A binder for this site on a bacterial DUF4258 domain-containing protein faces mixed chemistry. Nonpolar side chains lie among acids, bases and backbone groups on a helix and neighbouring strands, and any polar group the binder shields from water needs a new partner.

Target sequence: MKLIYRKHAIIRMFERGIRDEDIRWVLSSGEIISDYPNDSPYPSRLILGWVDKNPIHVLTAQAEDDQMIVITAYRPDSKLWESDFKRKRP

Starting antibody Fv: VH: QVQLVQSGAEVKKPGASVKVSCKAFGYIDLFRPIHWVRQAPGQGLEWVGWISFYRDETRYAQKFQGRVTMTRDTSISTAYMELSRLRSDDTAVYYCARVSLGDPNALGSWGQGTMVTVSS VL: DIQMTQSPSSVSASVGDRVTIACQASQYTSQYLNWYQQRPGKAPQLLIYATSNLQSGVPSRFSGSGSGTDFTLTINSLQPEDFATYYCQQKYNGRVTFGGGTKLEIK

Predicted starting complex, target first:
Amino acid sequence: MKLIYRKHAIIRMFERGIRDEDIRWVLSSGEIISDYPNDSPYPSRLILGWVDKNPIHVLTAQAEDDQMIVITAYRPDSKLWESDFKRKRP
Amino acid sequence: QVQLVQSGAEVKKPGASVKVSCKAFGYIDLFRPIHWVRQAPGQGLEWVGWISFYRDETRYAQKFQGRVTMTRDTSISTAYMELSRLRSDDTAVYYCARVSLGDPNALGSWGQGTMVTVSS
Amino acid sequence: DIQMTQSPSSVSASVGDRVTIACQASQYTSQYLNWYQQRPGKAPQLLIYATSNLQSGVPSRFSGSGSGTDFTLTINSLQPEDFATYYCQQKYNGRVTFGGGTKLEIK
Repeated sequence: MKLIYRKHAIIRMFERGIRDEDIRWVLSSGEIISDYPNDSPYPSRLILGWVDKNPIHVLTAQAEDDQMIVITAYRPDSKLWESDFKRKRP
Repeated sequence: QVQLVQSGAEVKKPGASVKVSCKAFGYIDLFRPIHWVRQAPGQGLEWVGWISFYRDETRYAQKFQGRVTMTRDTSISTAYMELSRLRSDDTAVYYCARVSLGDPNALGSWGQGTMVTVSS
Repeated sequence: DIQMTQSPSSVSASVGDRVTIACQASQYTSQYLNWYQQRPGKAPQLLIYATSNLQSGVPSRFSGSGSGTDFTLTINSLQPEDFATYYCQQKYNGRVTFGGGTKLEIK
């Protein structure tokens, strides 16, 4: 599996103190919470994971030949997300 | 590709314990958990639990809580599953499987299986 | 935990037939569903992931679909190597559940 970071994702990770190993952990052990089948050039998915009890969201797309694109990553805002960080607040 | 190679068949008596090993070969991604799945003769697949090589974390199916212990030795890229207080209905093939990177729900690579027979 | 109910538990079919296997989750989880093929005497192999995506090397005669709690695996134009047992699977809250399996036998 080849992991490819978009420039936007790298910037967000630096700004938010999210490490490469945190992303790999989320992509390997997390939970898919949203599907975006109409995203271009590839369908994308939002994955929730937990590092040291802190939630992280990773938006990713499966490309050809076991390539995975990291589109963005962030620490979800509790003002915008329910306490499980799986559903947005009304 | 990662290859998973498991320890050999075991024959145990009721009340004993068994420890099955699963060694990963090839590129070792310490972040992907190893799952354990068993299959009794003629029966379906039953999830036992998982262990992380990266974090000190395990998750066990409720049915096995208190009887199963999963451990790891990162220096030799090996995961272990130990099942205690064995009974005859623990007779099964025990598989290890590795999660696909970017699809945390999918078990992408499987070991060859270890037959554990519990008989008096 | 969720329960995964597969139907039928077995099906007898001929080479060239079309077979559909159903899988139902006991509750809505918003999770995708995976399918595994297990040939006699072999370990399971991932067949379909994320409900409808074919794993690398899987022939196009296999397809997956579904949403909510109801999912299907379809095999068009069965081949001799397709006679195996098929399992559905979801992961929810860090825990994995398999369906009971569907054994596909030659008629």

Binder residues carry H: for the heavy chain or L: for the light, target residues have no prefix, and numbering is sequential along each chain. Every structure and effect on binding here is a computational judgement, not a measurement.

## Variant 1: L:A50V

Would swapping the starting design for the L:A50V variant improve predicted binding?

Yes, an improvement, and it becomes the running best. In CDR-L2, alanine makes no steady contact, whereas valine reaches D35, so the added bulk plausibly fills a gap. Elsewhere, H:W50 meets W25 and L:K91 hydrogen-bonds to the G30 backbone, while H:R32 leaves S28 and L:Q31 loses its hydrogen bond to E31.

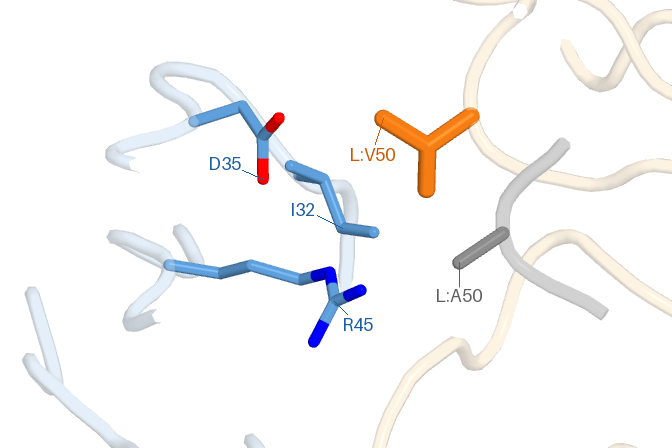
L:A50V, with the old side chain gray, the new one orange, and target residues I32, D35 and R45 blue. The close-ups each come from a single predicted structure, whose polar contacts are dashed; the discussion ignores those that don't recur across predictions.

## Variant 2: H:F31D, H:R55M

How would binding shift if the binder took on H:F31D and H:R55M?

It is predicted not to shift, so neither is kept. In CDR-H1, aspartate retains phenylalanine's contacts, adding a salt bridge to R24 and a hydrogen bond to the M1 backbone. In CDR-H2, methionine stays against W25, shedding both arginine's repulsion from R19 and its salt bridge to D22. Gains and losses may cancel.

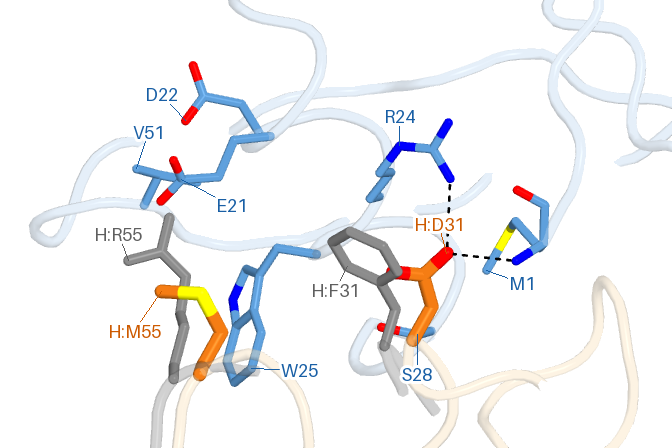
H:F31D and H:R55M with target M1, D22, R24, W25 and S28.

## Variant 3: L:Y32R

Is L:Y32R deleterious to modelled binding?

Yes, and it is dropped. This CDR-L1 tyrosine lies against I32 and D35 and hydrogen-bonds to the D35 backbone. The arginine variant cannot be placed reliably, so blaming the loss of those contacts is an inference.

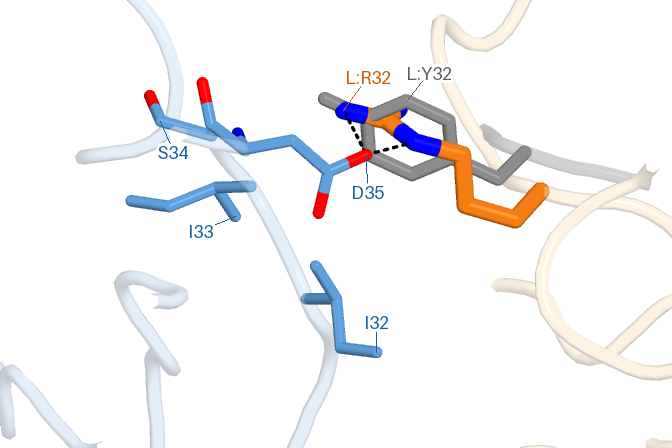
L:Y32R beside target I32, I33, S34 and D35.

## Variant 4: H:P33L

What is the computed verdict on H:P33L: tighter, looser or the same?

Tighter, and the edit is kept. Proline in CDR-H1 touches S28, while leucine reaches W25 and S29. Covering tryptophan's broad ring with a nonpolar side chain probably supplies the benefit.

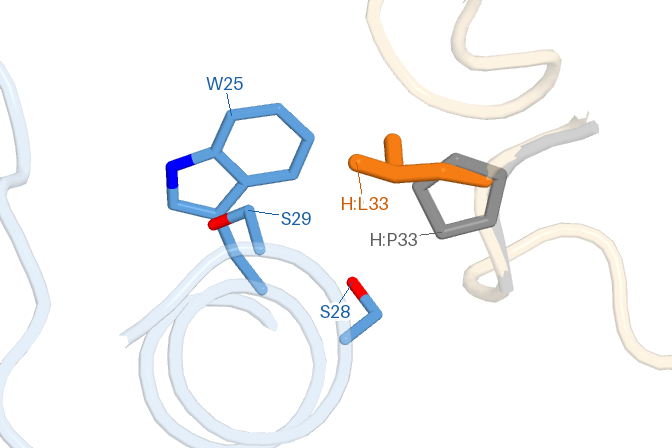
H:P33L with target W25, S28 and S29.

## Variant 5: H:D29F, H:G102Y, H:N105R, L:N93A

Would H:D29F, H:G102Y, H:N105R and L:N93A together be a gain or a loss?

A large predicted loss, so all are discarded. The three original heavy-chain residues only graze the target, and L:N93 hydrogen-bonds to E31 through its own backbone. With no dependable structure for the variant, no single edit can be blamed.

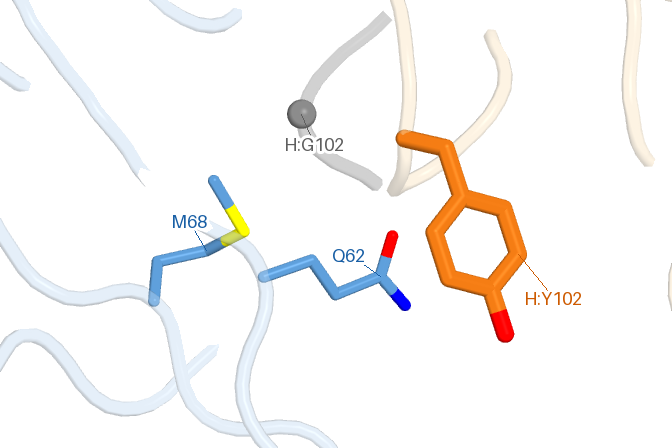
H:G102Y, laid onto the earlier design's pose, near target Q62 and M68.

## Variant 6: H:E57D, H:V99P, L:V50A

If you ordered the variant with H:E57D, H:V99P and L:V50A, should you expect better or worse binding?

Worse; predicted binding drops, and the running best stands. The shorter H:D57 and L:A50 barely reach W25 and D35 respectively, and H:W50 also leaves W25. Proline, like valine, only brushes S28. Undoing variant 1 probably explains part of the drop.

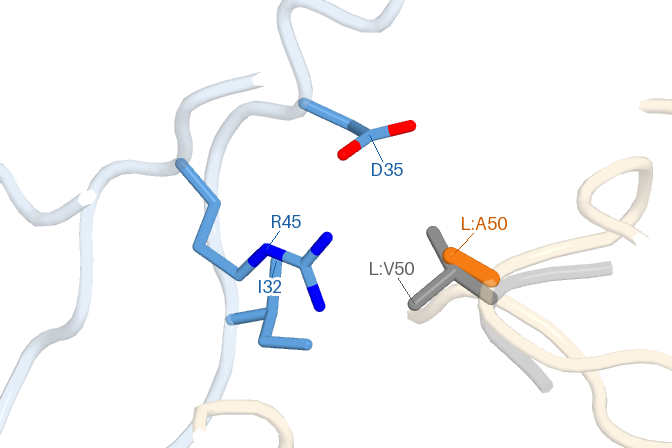
L:V50A with target I32, D35 and R45.

## Variant 7: L:Y32R

With H:L33 now present, would swapping in L:Y32R improve the running best?

No, a predicted setback, so tyrosine stays. Arginine forms a salt bridge with D35 but gives up I32, S34 and the hydrogen bond to the D35 backbone. L:V50 also loses D35, and L:K91 its bond to G30. The charge pair apparently cannot repay these losses.

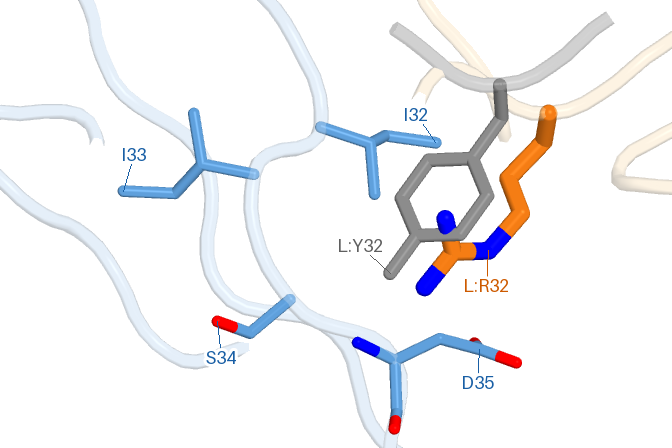
L:Y32R alongside target I32, I33, S34 and D35.

## Variant 8: H:S52G, H:G102F, L:Y32R

How would binding shift with H:S52G, H:G102F and L:Y32R?

It is predicted to strengthen, and all three carry forward. In CDR-H3, phenylalanine settles against Q62, D66, Q67 and M68, where glycine hardly touched the target. H:G52 largely releases W25, and L:R32 trades tyrosine's contacts for a salt bridge to D35. Elsewhere, H:R55 pairs with D52. Since L:Y32R alone hurts, the new ring is a plausible driver, though it is not tested alone.

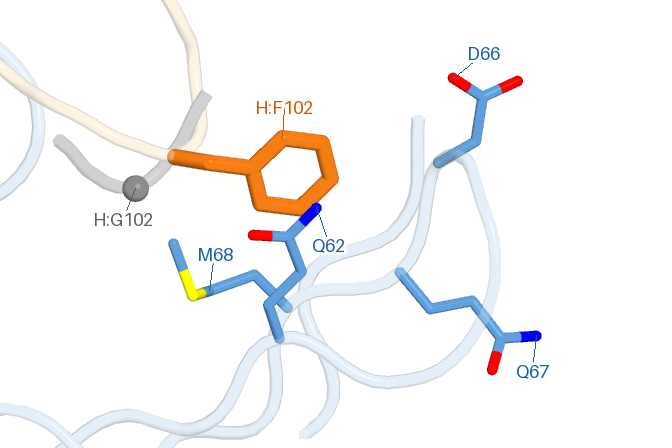
H:G102F with target Q62, D66, Q67 and M68.

## Variant 9: H:A106I

Is H:A106I deleterious to binding?

No, it is computed to be neutral, and is not kept. Neither side chain at this CDR-H3 position steadily touches the target, and contact shifts elsewhere show no net effect.

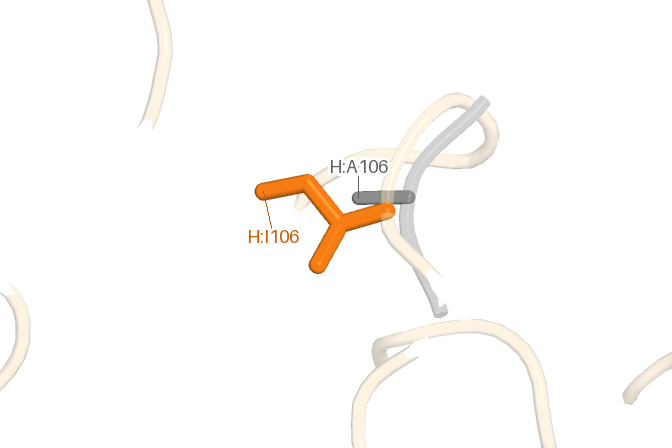
H:A106I, with no target residue close enough to draw.

## Variant 10: H:P104Q

Does H:P104Q give tighter, looser or the same predicted binding?

Far looser, so proline stays. Its ring in CDR-H3 nestles among S28, G30, I32 and I47, and the glutamine variant yields no trustworthy pose. A flexible polar side chain probably sacrifices both that fit and proline's restraint on the loop.

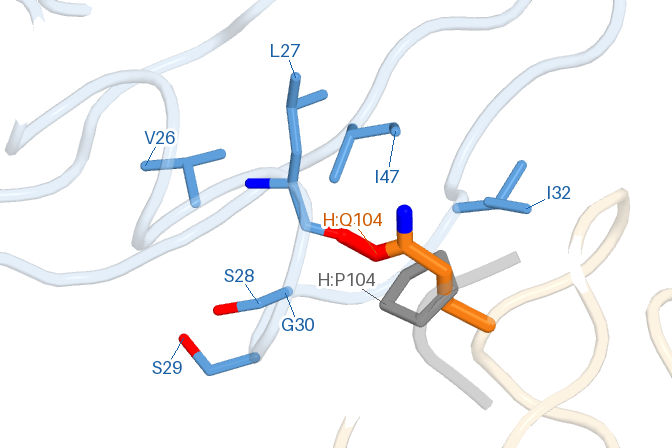
H:P104Q amid target L27, S28, G30, I32 and I47.

## Variant 11: H:L30K

Would H:L30K be a gain or a loss for modelled binding?

Neither one, and leucine remains. Both residues lack steady target contact at this CDR-H1 position, which likely leaves the new charge little to act on.

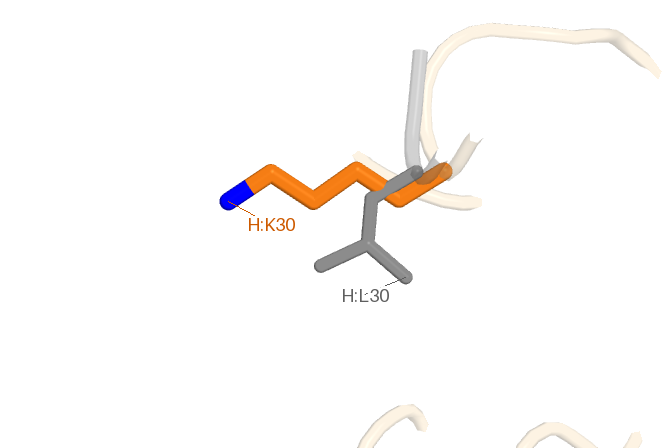
H:L30K, with no target residue near enough to show.

## Variant 12: H:F102D

Before ordering H:F102D, would you expect it to bind better or worse than the running best?

Far worse; predicted binding drops sharply, and phenylalanine stays. Aspartate abandons Q62, D66, Q67 and M68, managing only a hydrogen bond from its backbone to R45. A small acid probably covers this patch poorly, especially beside the acidic D66.

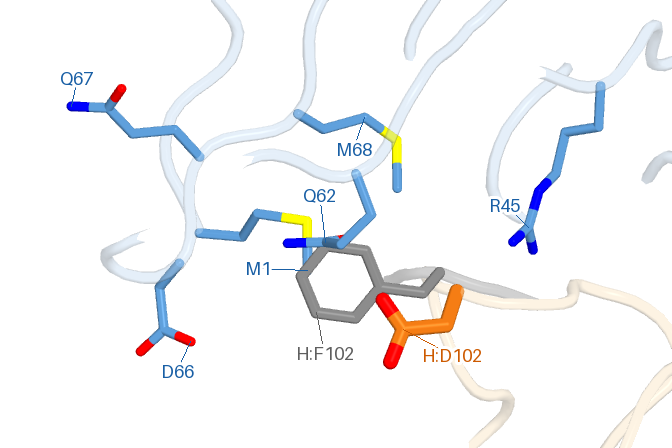
H:F102D with target R45, Q62, D66, Q67 and M68.

## Variant 13: H:L101D, H:D103N

Would adopting H:L101D and H:D103N improve the running best?

Yes, a predicted improvement, and both CDR-H3 edits are kept. H:D101 retains M1 but loses M68, while H:N103 skims I32 as aspartate did. The benefit may be indirect: H:F102 gains M1, and H:R32 gains S28 and a hydrogen bond to the L27 backbone.

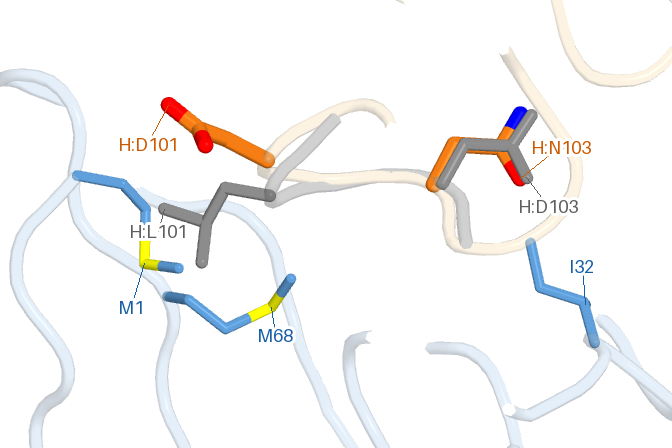
H:L101D and H:D103N with target M1, I32 and M68.

## Variant 14: L:Y92R

How would binding shift if the binder took on L:Y92R?

It is expected to weaken, so the edit is dropped. Tyrosine in CDR-L3 only grazes E31 and K86. Arginine puts a positive charge near K86, suggesting repulsion.

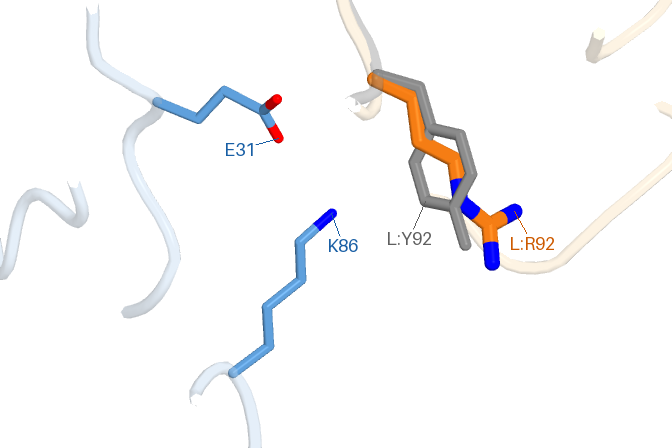
L:Y92R near target E31 and K86.

## Variant 15: H:R32Y, H:L33F, L:N53D

Is the combination of H:R32Y, H:L33F and L:N53D deleterious?

Yes, severely so in the prediction, and none is kept. H:Y32 loses arginine's hold on L27 and S28, and H:F33 keeps leucine's packing but not its backbone hydrogen bond to S28. H:N105 also loses its bond to the I32 backbone. A new salt bridge from L:D53 to R45 apparently cannot compensate.

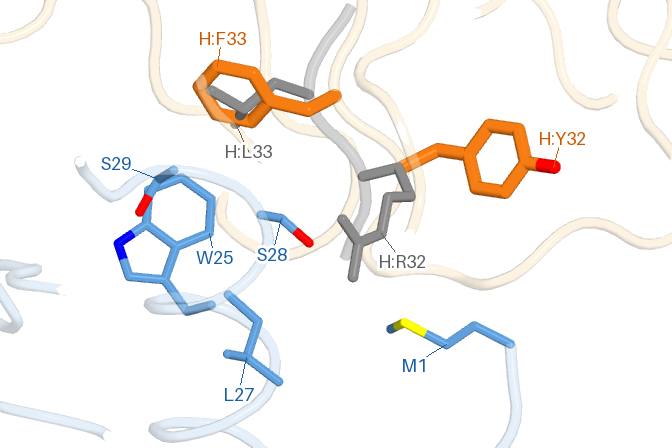
H:L33F and H:R32Y with target W25, L27, S28 and S29.

## Variant 16: H:G52A, H:F102Y, H:N105S, L:Y92F

What is the computed verdict on H:G52A, H:F102Y, H:N105S and L:Y92F: tighter, looser or the same?

Much looser, so the running best stands. H:A52 gains W25, and H:Y102 hydrogen-bonds to D66 but loses M1 and Q67. H:S105 forfeits the bond to the I32 backbone, while L:F92 remains peripheral. L:R32 also loses its salt bridge, and the blame cannot be apportioned.

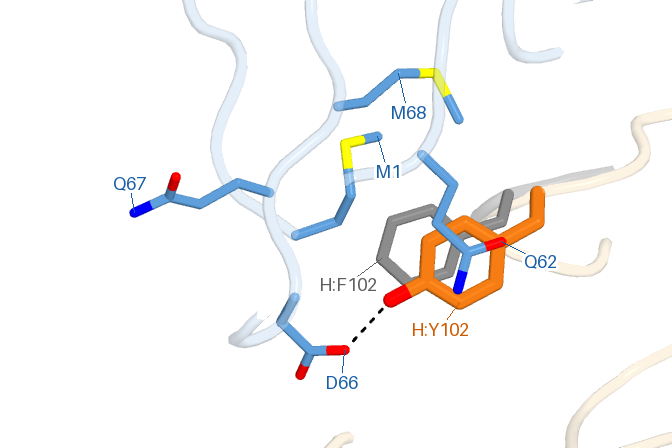
H:F102Y with target M1, Q62, D66, Q67 and M68.

## Variant 17: H:R32F, H:V99N, H:S100G, L:R32Y

Would H:R32F, H:V99N, H:S100G and L:R32Y be a gain or a loss?

A predicted gain, and all are kept. L:Y32 exchanges arginine's salt bridge and I33 contacts for packing along I32, S34 and D35 and a hydrogen bond to the D35 backbone. H:F32 loses the bond to L27, H:N99 still touches S28, and H:G100, like serine, has no steady contact. H:F102 now reaches L3 and L27, and H:P104 also meets L27. This packing may outweigh the backbone hydrogen bonds to S28 lost by H:F31 and H:L33, but no edit earns sole credit.

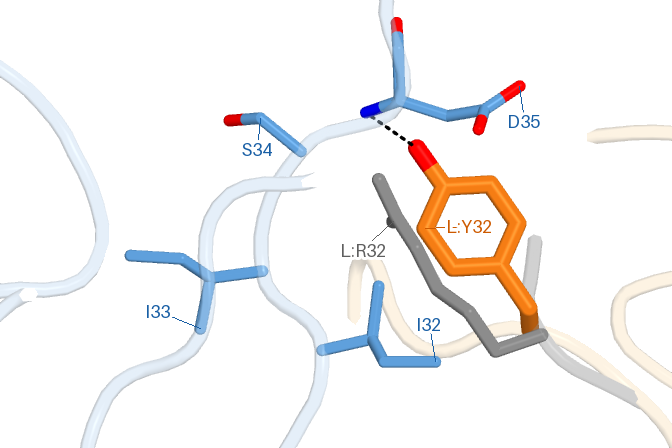
L:R32Y beside target I32, I33, S34 and D35.

## What this target wants

Variant 17 is the overall best, predicted to bind far better than the start.

Its sequence: VH: QVQLVQSGAEVKKPGASVKVSCKAFGYIDLFFLIHWVRQAPGQGLEWVGWIGFYRDETRYAQKFQGRVTMTRDTSISTAYMELSRLRSDDTAVYYCARNGDFNPNALGSWGQGTMVTVSS VL: DIQMTQSPSSVSASVGDRVTIACQASQYTSQYLNWYQQRPGKAPQLLIYVTSNLQSGVPSRFSGSGSGTDFTLTINSLQPEDFATYYCQQKYNGRVTFGGGTKLEIK

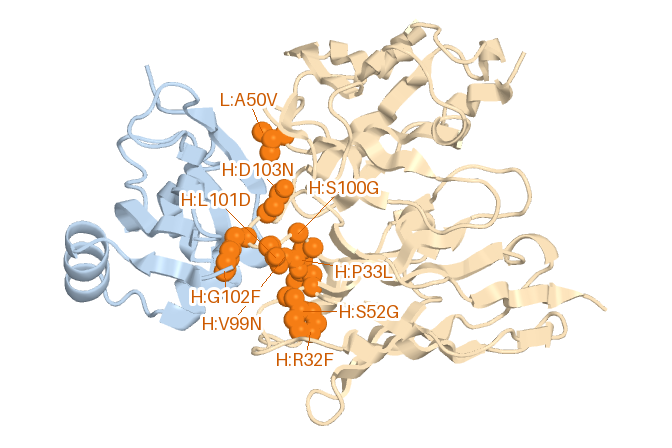
The whole final complex, with the target pale blue, the binder pale orange, and side chains that differ from the start as orange spheres.

The predictions favor close nonpolar packing from CDR-H3: H:F102 against M1, L3, L27 and M68, and H:P104 against L27, I32 and I47. They also favor H:L33 on W25, which H:Y54, H:R55 and H:E57 help to surround, and L:V50 over alanine. Along target S29 to D35, they favor L:Y32, which combines ring packing with a hydrogen bond to the target backbone, while H:N105 and L:K91 supply further bonds to that backbone.

They disfavor aspartate in place of H:F102, glutamine in place of H:P104, and a positive charge near K86. Single edits at positions without contact change little, and a new salt bridge is no assurance of a predicted gain, particularly when it costs packing or backbone hydrogen bonds.